# Shaping a minibinder for a DUF306 protein

The target is a DUF306 domain-containing protein from the bacterial order Hyphomicrobiales. The site in question is made mostly of beta strands, with acidic side chains lying close to aromatic and aliphatic ones. Facing it is a minibinder of 85 residues.

Target sequence: MNRAFAVVFAGLLAQPAAASEIHLDCERSNQTARVDVDTDRKFLQIMWSEGVAEEYTQGDSYISGPDKSGRKEKVVYVMSMEKSLVTFGTDRLCMEDGAAKCSEQHLRNTLDVGRGELRYNNGDEIAVLACRPAPPGRRF

Starting binder: EPDFKDALDQIPNYAPPDQDFRVTFEVDDDGVLETLEGTLRELIEYFQENGKLPQISELLDGSLFLLVLNEESKRLQRVELEPLN

In silico complex, binder last:
């Protein structure tokens, strides 16, 4: 006589998004983006339909340059959330002037989760995308 | 916006050319890990030859990592650079 068993199977469990996670599908005319946010880890990730991926983790940085004039800059990521508004972007800080002086630049984007709106500033124009909830497709 | 194509040009900003690192990373989306050792150039070239685009980045404390884009899956992976020696 076998207890054969008790075949307790790890069945598929519906996995809700954690309270700190926000997952959105965003779109405008000829462009879409998948946006994933973790407010506890203070990061935001965008995957654009063109295949460009970006990650904004508070305090991460990279060095840009030197360019042809010799300028070297540090790009520092910012990401914060207050209520339903996520503010994210970059602070571009001068490390070394070149033949031309560095200009500091502070770019800011917003993701309004309550309204479902992404306003993305690429330095030249602001793209406005409408966002809707999406399942948590992947983990970081 | 960082340009993943320029990672090799940025190496001198982060480490000497002979500094070795160890990385452990997920090869595909299936949880299988691989460990490699080499200089930043060797590691970046390995990723680029295998369909991935790395970017050299720093944490607040100055430690280094690669932000690695899988070109096919579009997944980003943070790969810690463990200095050797």
């Amino acid at each position: 006589m076998n207890r054969a068993f008790a075949v307790v199977f790890a069945g598929l469990l519906a996995q809700p998004a954690a309270a700190s996670e926000i997952h959105l599908d965003c779109e405008r005319s000829n462009q879409t983006a998948r946006v994933d946010v973790d407010t506890d880890r203070k990061f935001l990730q965008i995957m654009w339909s063109e295949g460009v991926a970006e990650e904004y983790t508070q305090g991460d940085s990279y060095i840009s340059g030197p360019d042809k004039s010799g300028r070297k800059e540090k790009v520092v990521y910012v990401m914060s959330m207050e209520k339903s508004l996520v503010t994210f972007g970059t602070d571009r800080l001068c490390m070394e002037d070149g033949a031309a002086k560095c200009s500091e630049q502070h770019l800011r984007n917003t993701l309004d989760v309550g309204r479902g709106e992404l306003r993305y500033n690429n330095g030249d124009e602001i793209a406005v995308l409408a966002c809707r909830p999406a399942p948590p497709g992947r983990r970081f | 916006e960082p340009d993943f194509k320029d990672a090799l040009d940025q190496i001198p900003n982060y480490a000497p050319p002979d500094q070795d690192f160890r990385v452990t990373f997920e090869v595909d989306d299936d949880g299988v890990l691989e460990t490699l050792e080499g200089t930043l150039r060797e590691l970046i070239e390995y990723f680029q030859e295998n369909g991935k685009l790395p970017q050299i980045s720093e944490l607040l404390d100055g430690s280094l990592f690669l932000l690695v884009l899988n070109e096919e899956s579009k997944r980003l992976q943070r790969v810690e650079l463990e200095p050797l020696n």

All structures and outcomes here are computer predictions, and none has been tested in the lab. Each step is compared with the reference, the best design up to that point, and every change is made to the binder.

## The central strands and their surroundings

Step 1. What does R78Q do to the starting design?

Prediction: It strongly destabilizes the complex. Arg78, on the binder's fifth strand, forms salt bridges with target Glu55 and Asp60. Glutamine is polar but uncharged, and the variant has no reliable placement on the target, which suggests that the positive charge matters.

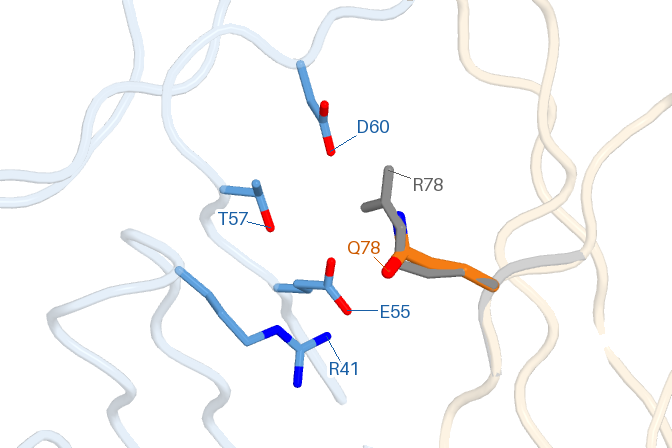
R78Q overlaid on the reference pose, with the old side chain in gray, the new one in orange and target Glu55, Thr57 and Asp60 in blue. In every panel, a dashed line is a polar contact in that particular model; only those that persist from model to model count as bonds in the text.

Step 2. How do E1M and L8G fare together?

Prediction: The complex is much less stable. Binder Glu1 lies near the like charge of target Glu54, while Leu8, in the binder's first helix, has no lasting contact with the target. Glycine may weaken that helix, but this pair cannot separate the effects of its changes.

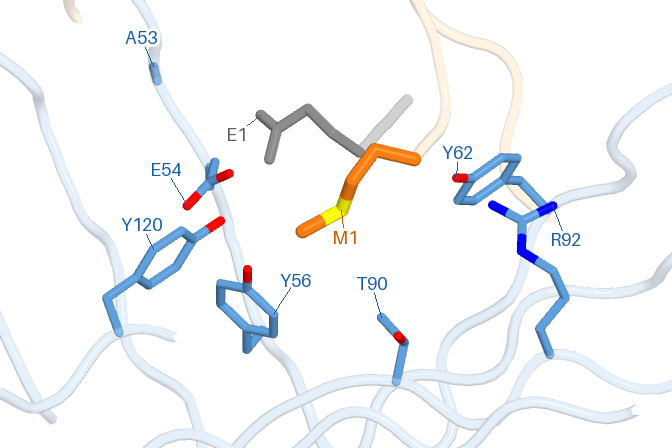
E1M overlaid on the reference pose, near target Glu54, Tyr56 and Tyr62.

Step 3. What about S57N, on the binder's third strand?

Prediction: A large destabilization follows. Binder Ser57 only grazes target Ser61 and Tyr62, so lost contacts hardly explain it. A polar amide may be a poor neighbour for the target's aromatic ring, though the variant's pose is too uncertain to tell.

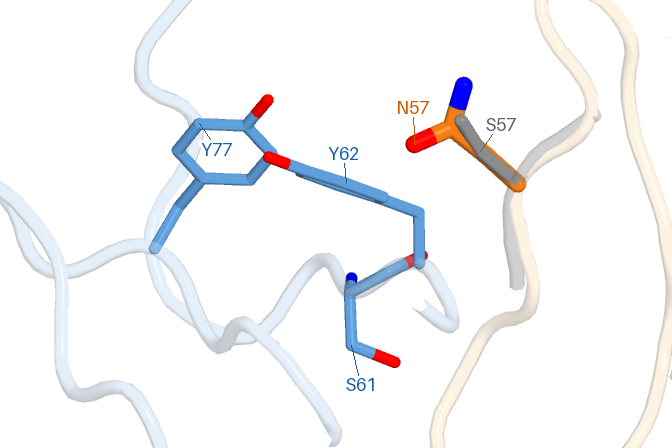
S57N overlaid on the reference pose, beside target Ser61, Tyr62 and Tyr77.

Step 4. What happens when L59R is paired with R78Y?

Prediction: The pair greatly destabilizes the complex. Binder Leu59 just brushes target Asp60, and tyrosine cannot reproduce the salt bridges of binder Arg78. As in step 1, losing that charge could be enough, and a new arginine at position 59 does not rescue the design.

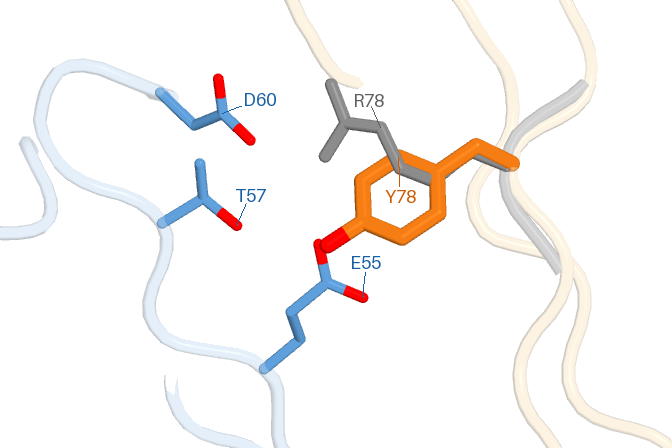
R78Y overlaid on the reference pose, facing target Glu55, Thr57 and Asp60.

Step 5. How does the complex respond to L60K?

Prediction: It loses a great deal of stability. Leu60, in a binder loop, rests against target Gly59, whereas the lysine variant cannot be placed with confidence. Glycine offers only backbone to lean on, perhaps leaving a long, charged side chain poorly accommodated.

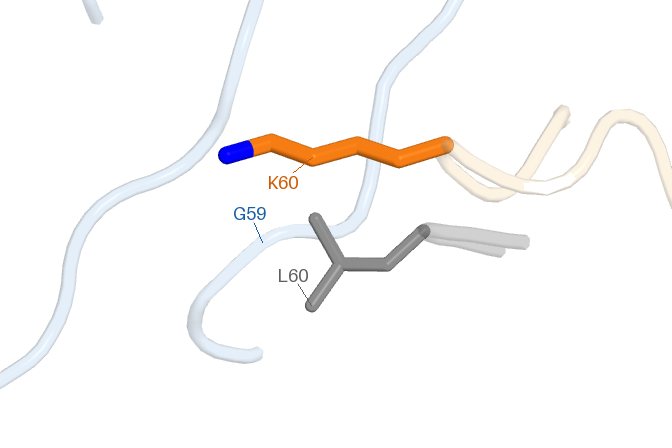
L60K overlaid on the reference pose, next to target Gly59.

## Around the target's Tyr62 and Ile63

Step 6. What does Q10Y do in the binder's first helix?

Prediction: This change sharply destabilizes the complex. Binder Gln10 makes a hydrogen bond to the backbone of target Gly65. Tyrosine can form hydrogen bonds too, but its rigid ring probably cannot put a polar group where the flexible glutamine does.

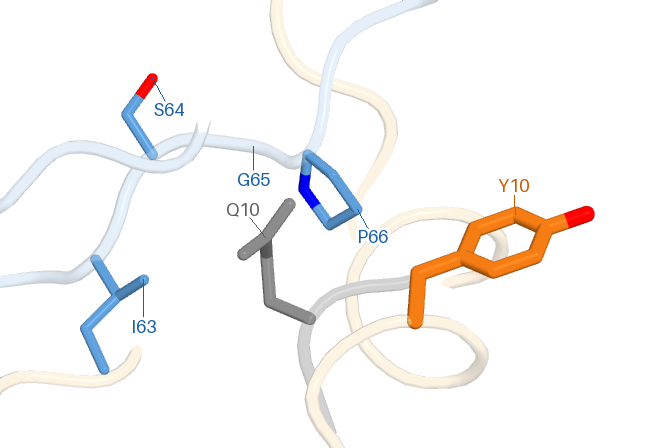
Q10Y overlaid on the reference pose, alongside target Ile63, Ser64, Gly65 and Pro66.

Step 7. What is the effect of S57M?

Prediction: It stabilizes the complex, and this variant becomes the reference. Where serine made only glancing contact, binder Met57 nestles against target Tyr62 and Tyr77. Its flexible, nonpolar side chain suits aromatic faces, which may explain why it helps where asparagine does not.

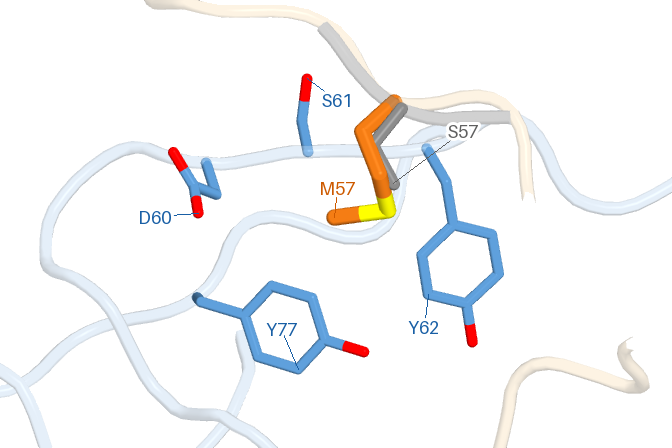
S57M with target Asp60, Ser61, Tyr62 and Tyr77.

Step 8. With Met57 in the binder, how does Q10R fare?

Prediction: The complex is destabilized. Binder Arg10 lies against target Tyr62, but the hydrogen bond to the backbone of target Gly65 is gone. Together with step 6, this suggests that glutamine's bond is worth more than added bulk.

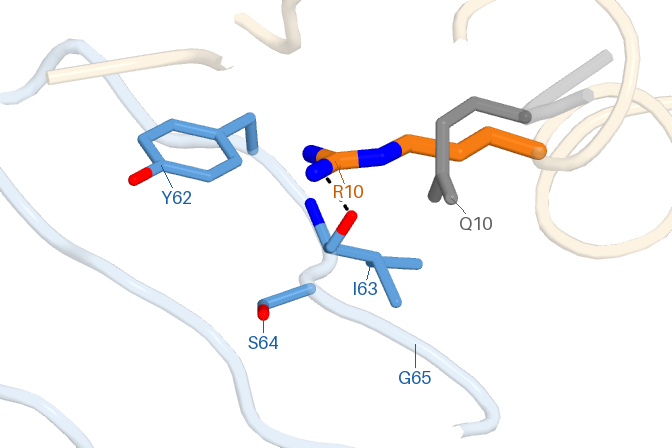
Q10R with target Tyr62, Ile63, Ser64 and Gly65.

Step 9. What comes of combining M57F and K74Y?

Prediction: Stability falls steeply. In the reference, binder Met57 meets target Tyr62 and Tyr77, and binder Lys74 leans on target Met47. Both flexible chains become rigid rings and no dependable pose emerges, so either change could be responsible.

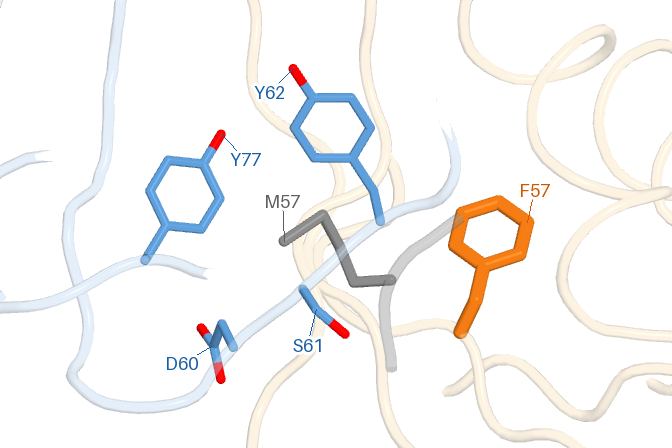
M57F overlaid on the reference pose, near target Tyr62 and Tyr77.

Step 10. Back on the helix, what does Y14I do?

Prediction: It severely destabilizes the complex. Binder Tyr14 both presses against target Ile63 and hydrogen bonds to its backbone. Isoleucine is hydrophobic but has neither the reach nor the hydroxyl, so it likely cannot fill this double role.

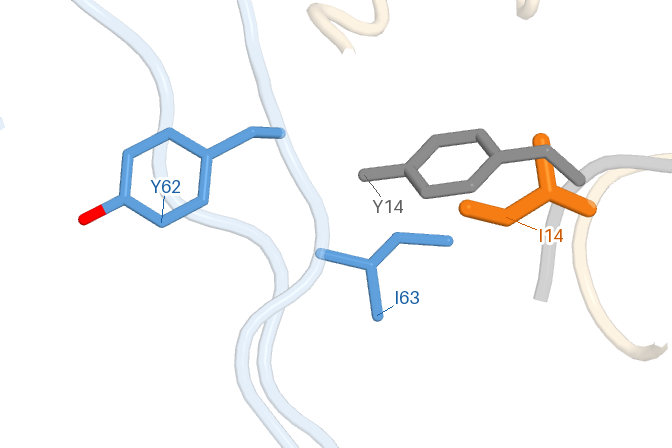
Y14I overlaid on the reference pose, beside target Tyr62 and Ile63.

## Across the binder's sheet

Step 11. How does L76Q affect the complex?

Prediction: The result is far less stable. Leu76, on the binder's fifth strand, lies across target Ala53, Glu54 and Glu55. Even acidic residues offer nonpolar carbon atoms near the backbone, and leucine presumably covers these better than a polar glutamine can.

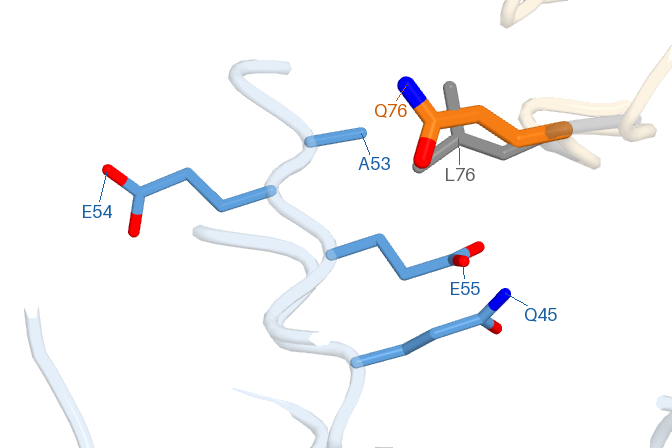
L76Q overlaid on the reference pose, with target Gln45, Ala53, Glu54 and Glu55.

Step 12. What does M57Y do on its own?

Prediction: It strongly destabilizes the complex. The fit of binder Met57 against target Tyr62 and Tyr77 gives way to an uncertain pose. A ring may be too broad or stiff here, which would also be consistent with step 9.

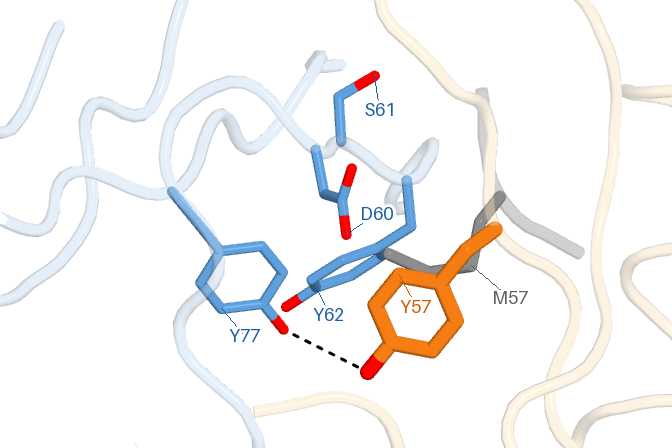
M57Y with target Asp60, Ser61, Tyr62 and Tyr77.

Step 13. What follows from F65E together with R78H?

Prediction: The complex is heavily destabilized. Binder Phe65 sits against target Asp60, and binder Arg78 pairs with target Glu55 and Asp60. Glutamate brings negative charge toward this acidic patch while the mostly neutral histidine removes positive charge, so both changes are plausible causes.

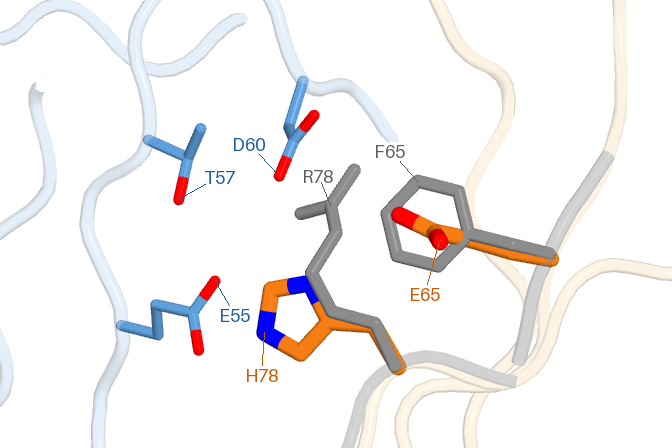
R78H and F65E overlaid on the reference pose, facing target Glu55, Thr57 and Asp60.

Step 14. How do L59S and L60A fare as a pair?

Prediction: They strongly stabilize the complex, and both pass into the reference. Binder Ser59 skims target Gly59 and Asp60 much as leucine did, and binder Ala60 keeps the contact with target Gly59. The contacts therefore do not explain the gain. Smaller side chains may let the backbones settle together more easily, but neither change can be credited alone.

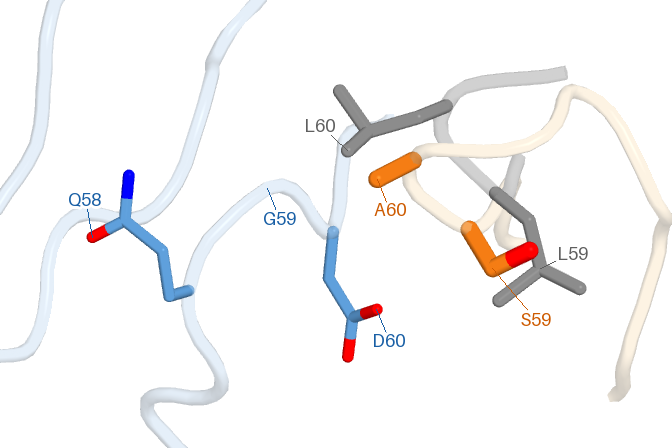
L59S and L60A with target Gln58, Gly59 and Asp60.

Step 15. What do A60G and L69F do?

Prediction: Stability is about the same, and the reference stays. Binder Gly60 swaps alanine's packing for a backbone-to-backbone hydrogen bond with target Gly59. Binder Phe69 lies against target Met47 and Ala53, where leucine scarcely reached the latter. New contacts need not add up to a net gain.

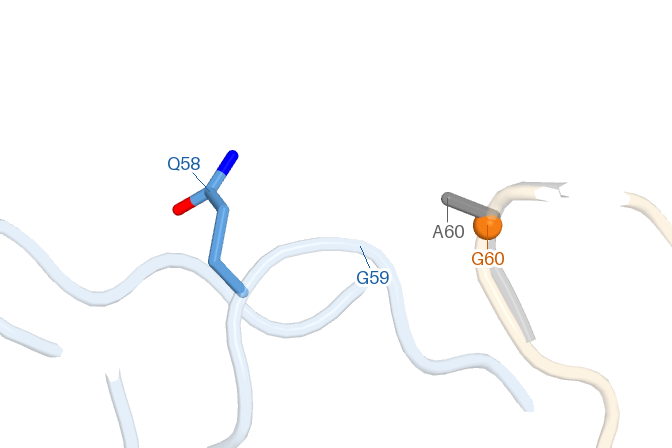
A60G with target Gln58 and Gly59.

Step 16. What happens with L67D, on the binder's fourth strand?

Prediction: It makes little difference and is not kept. Binder Leu67 touches target Glu55, and aspartate puts a like charge next to it. That might be expected to cost stability, but the position may be exposed enough for water to screen the repulsion.

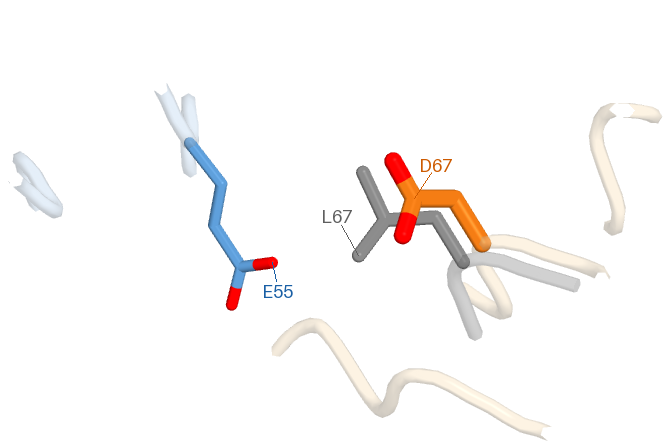
L67D with target Glu55.

## The binder's loops and nearby strands

Step 17. What does E1M do by itself?

Prediction: The complex is stabilized, and Met1 joins the reference. Like the glutamate before it, binder Met1 contacts target Glu54 and hydrogen bonds through its backbone to target Tyr62. Relief of repulsion with target Glu54 is the likely benefit. Elsewhere, binder Glu26 gains a salt bridge with target Arg138, and binder Leu67 loses its contact with target Glu55. The result points to L8G as the trouble in step 2, although the reference has changed since then.

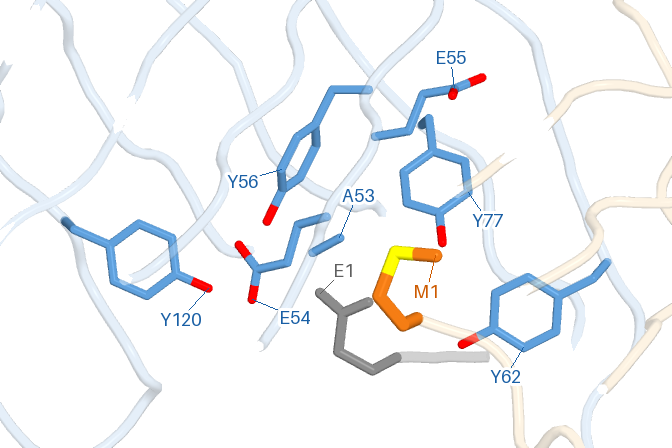
E1M with target Glu54, Tyr56, Tyr62 and their neighbours.

Step 18. How does D29P fare in a binder loop?

Prediction: The complex is essentially as stable as before, and the reference keeps Asp29. That residue forms a salt bridge with target Arg138, while proline makes no persistent contact. The bridge from binder Glu26 disappears as well, suggesting that pairing with this target loop contributes little.

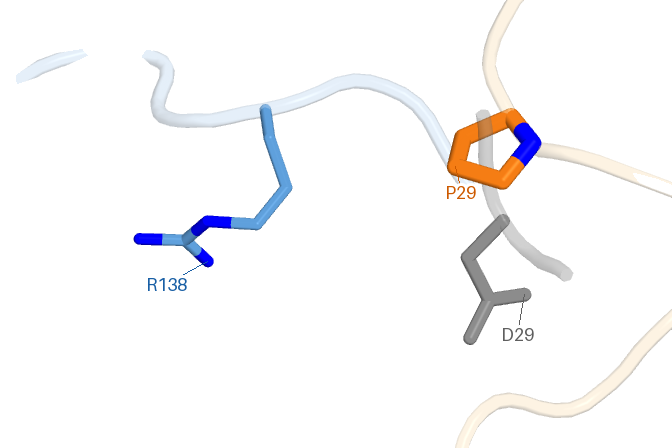
D29P with target Arg138.

Step 19. What is the effect of S59K with F65I?

Prediction: Together they destabilize the complex and are set aside. Binder Lys59, like serine, only brushes target Gly59 and Asp60, while binder Ile65 retains little of phenylalanine's contact with target Asp60. Binder Glu26 also loses its bridge to target Arg138. New contacts fail to compensate: binder Met57 reaches target Asp60, binder Lys74 meets target Met47, and binder Arg75 hydrogen bonds to the backbone of target Arg139. The cause could be the lost ring, the longer side chain at position 59, or both.

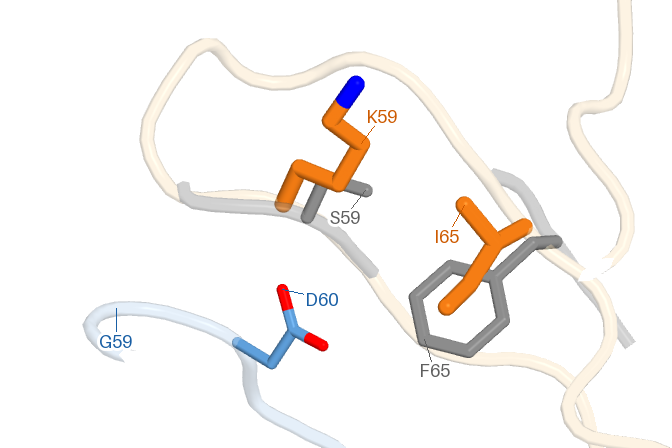
S59K and F65I with target Gly59 and Asp60.

## The interface as a whole

The best design in the series carries E1M, S57M, L59S and L60A. It is predicted to form a far more stable complex than the starting binder, with a confidently modelled interface.

Final binder: MPDFKDALDQIPNYAPPDQDFRVTFEVDDDGVLETLEGTLRELIEYFQENGKLPQIMESADGSLFLLVLNEESKRLQRVELEPLN

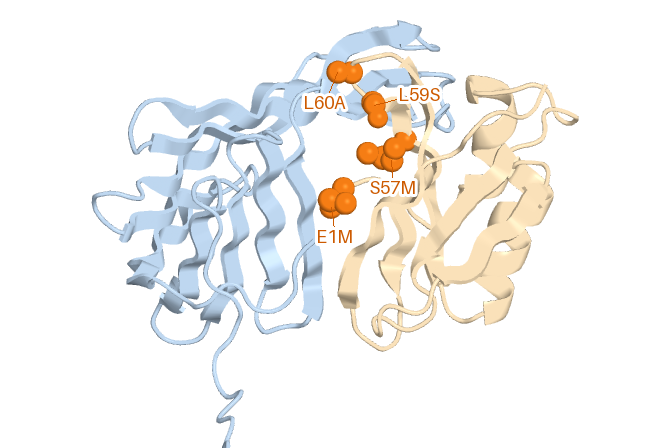
The whole final complex, with the target in pale blue, the binder in pale orange and the side chains that differ from the start as orange spheres.

What does this target want from a binder? The predictions favor one that engages its exposed backbone. Binder Glu58 pairs backbone to backbone with target Ser61 and forms a salt bridge with target Lys74, while binder Asn13 contacts target Ile63 and Lys72, though neither binder position is varied here. On the helix, binder Gln10 and Tyr14 reach the backbone of target Gly65 and Ile63, and every replacement tried is predicted to cost stability.

Around those bonds, the predictions favor a flexible nonpolar methionine at binder position 57, against target Tyr62 and Tyr77, and a leucine at 76, over target Ala53 and Glu54. Target Asp60 is best met by the positive charge of binder Arg78, probably helped by binder Phe65, which is only ever changed as part of a pair. Small residues at binder positions 59 and 60 are favored together, as is an uncharged methionine at position 1.

By the same predictions, a binder should avoid losing the charge at 78, placing a polar amide at 57 or 76, putting an aromatic ring at 10 or 57, or using lysine at 60. Glycine at helix position 8 is also suspect. Binder positions 29 and 67 look more forgiving, even though both can touch the target.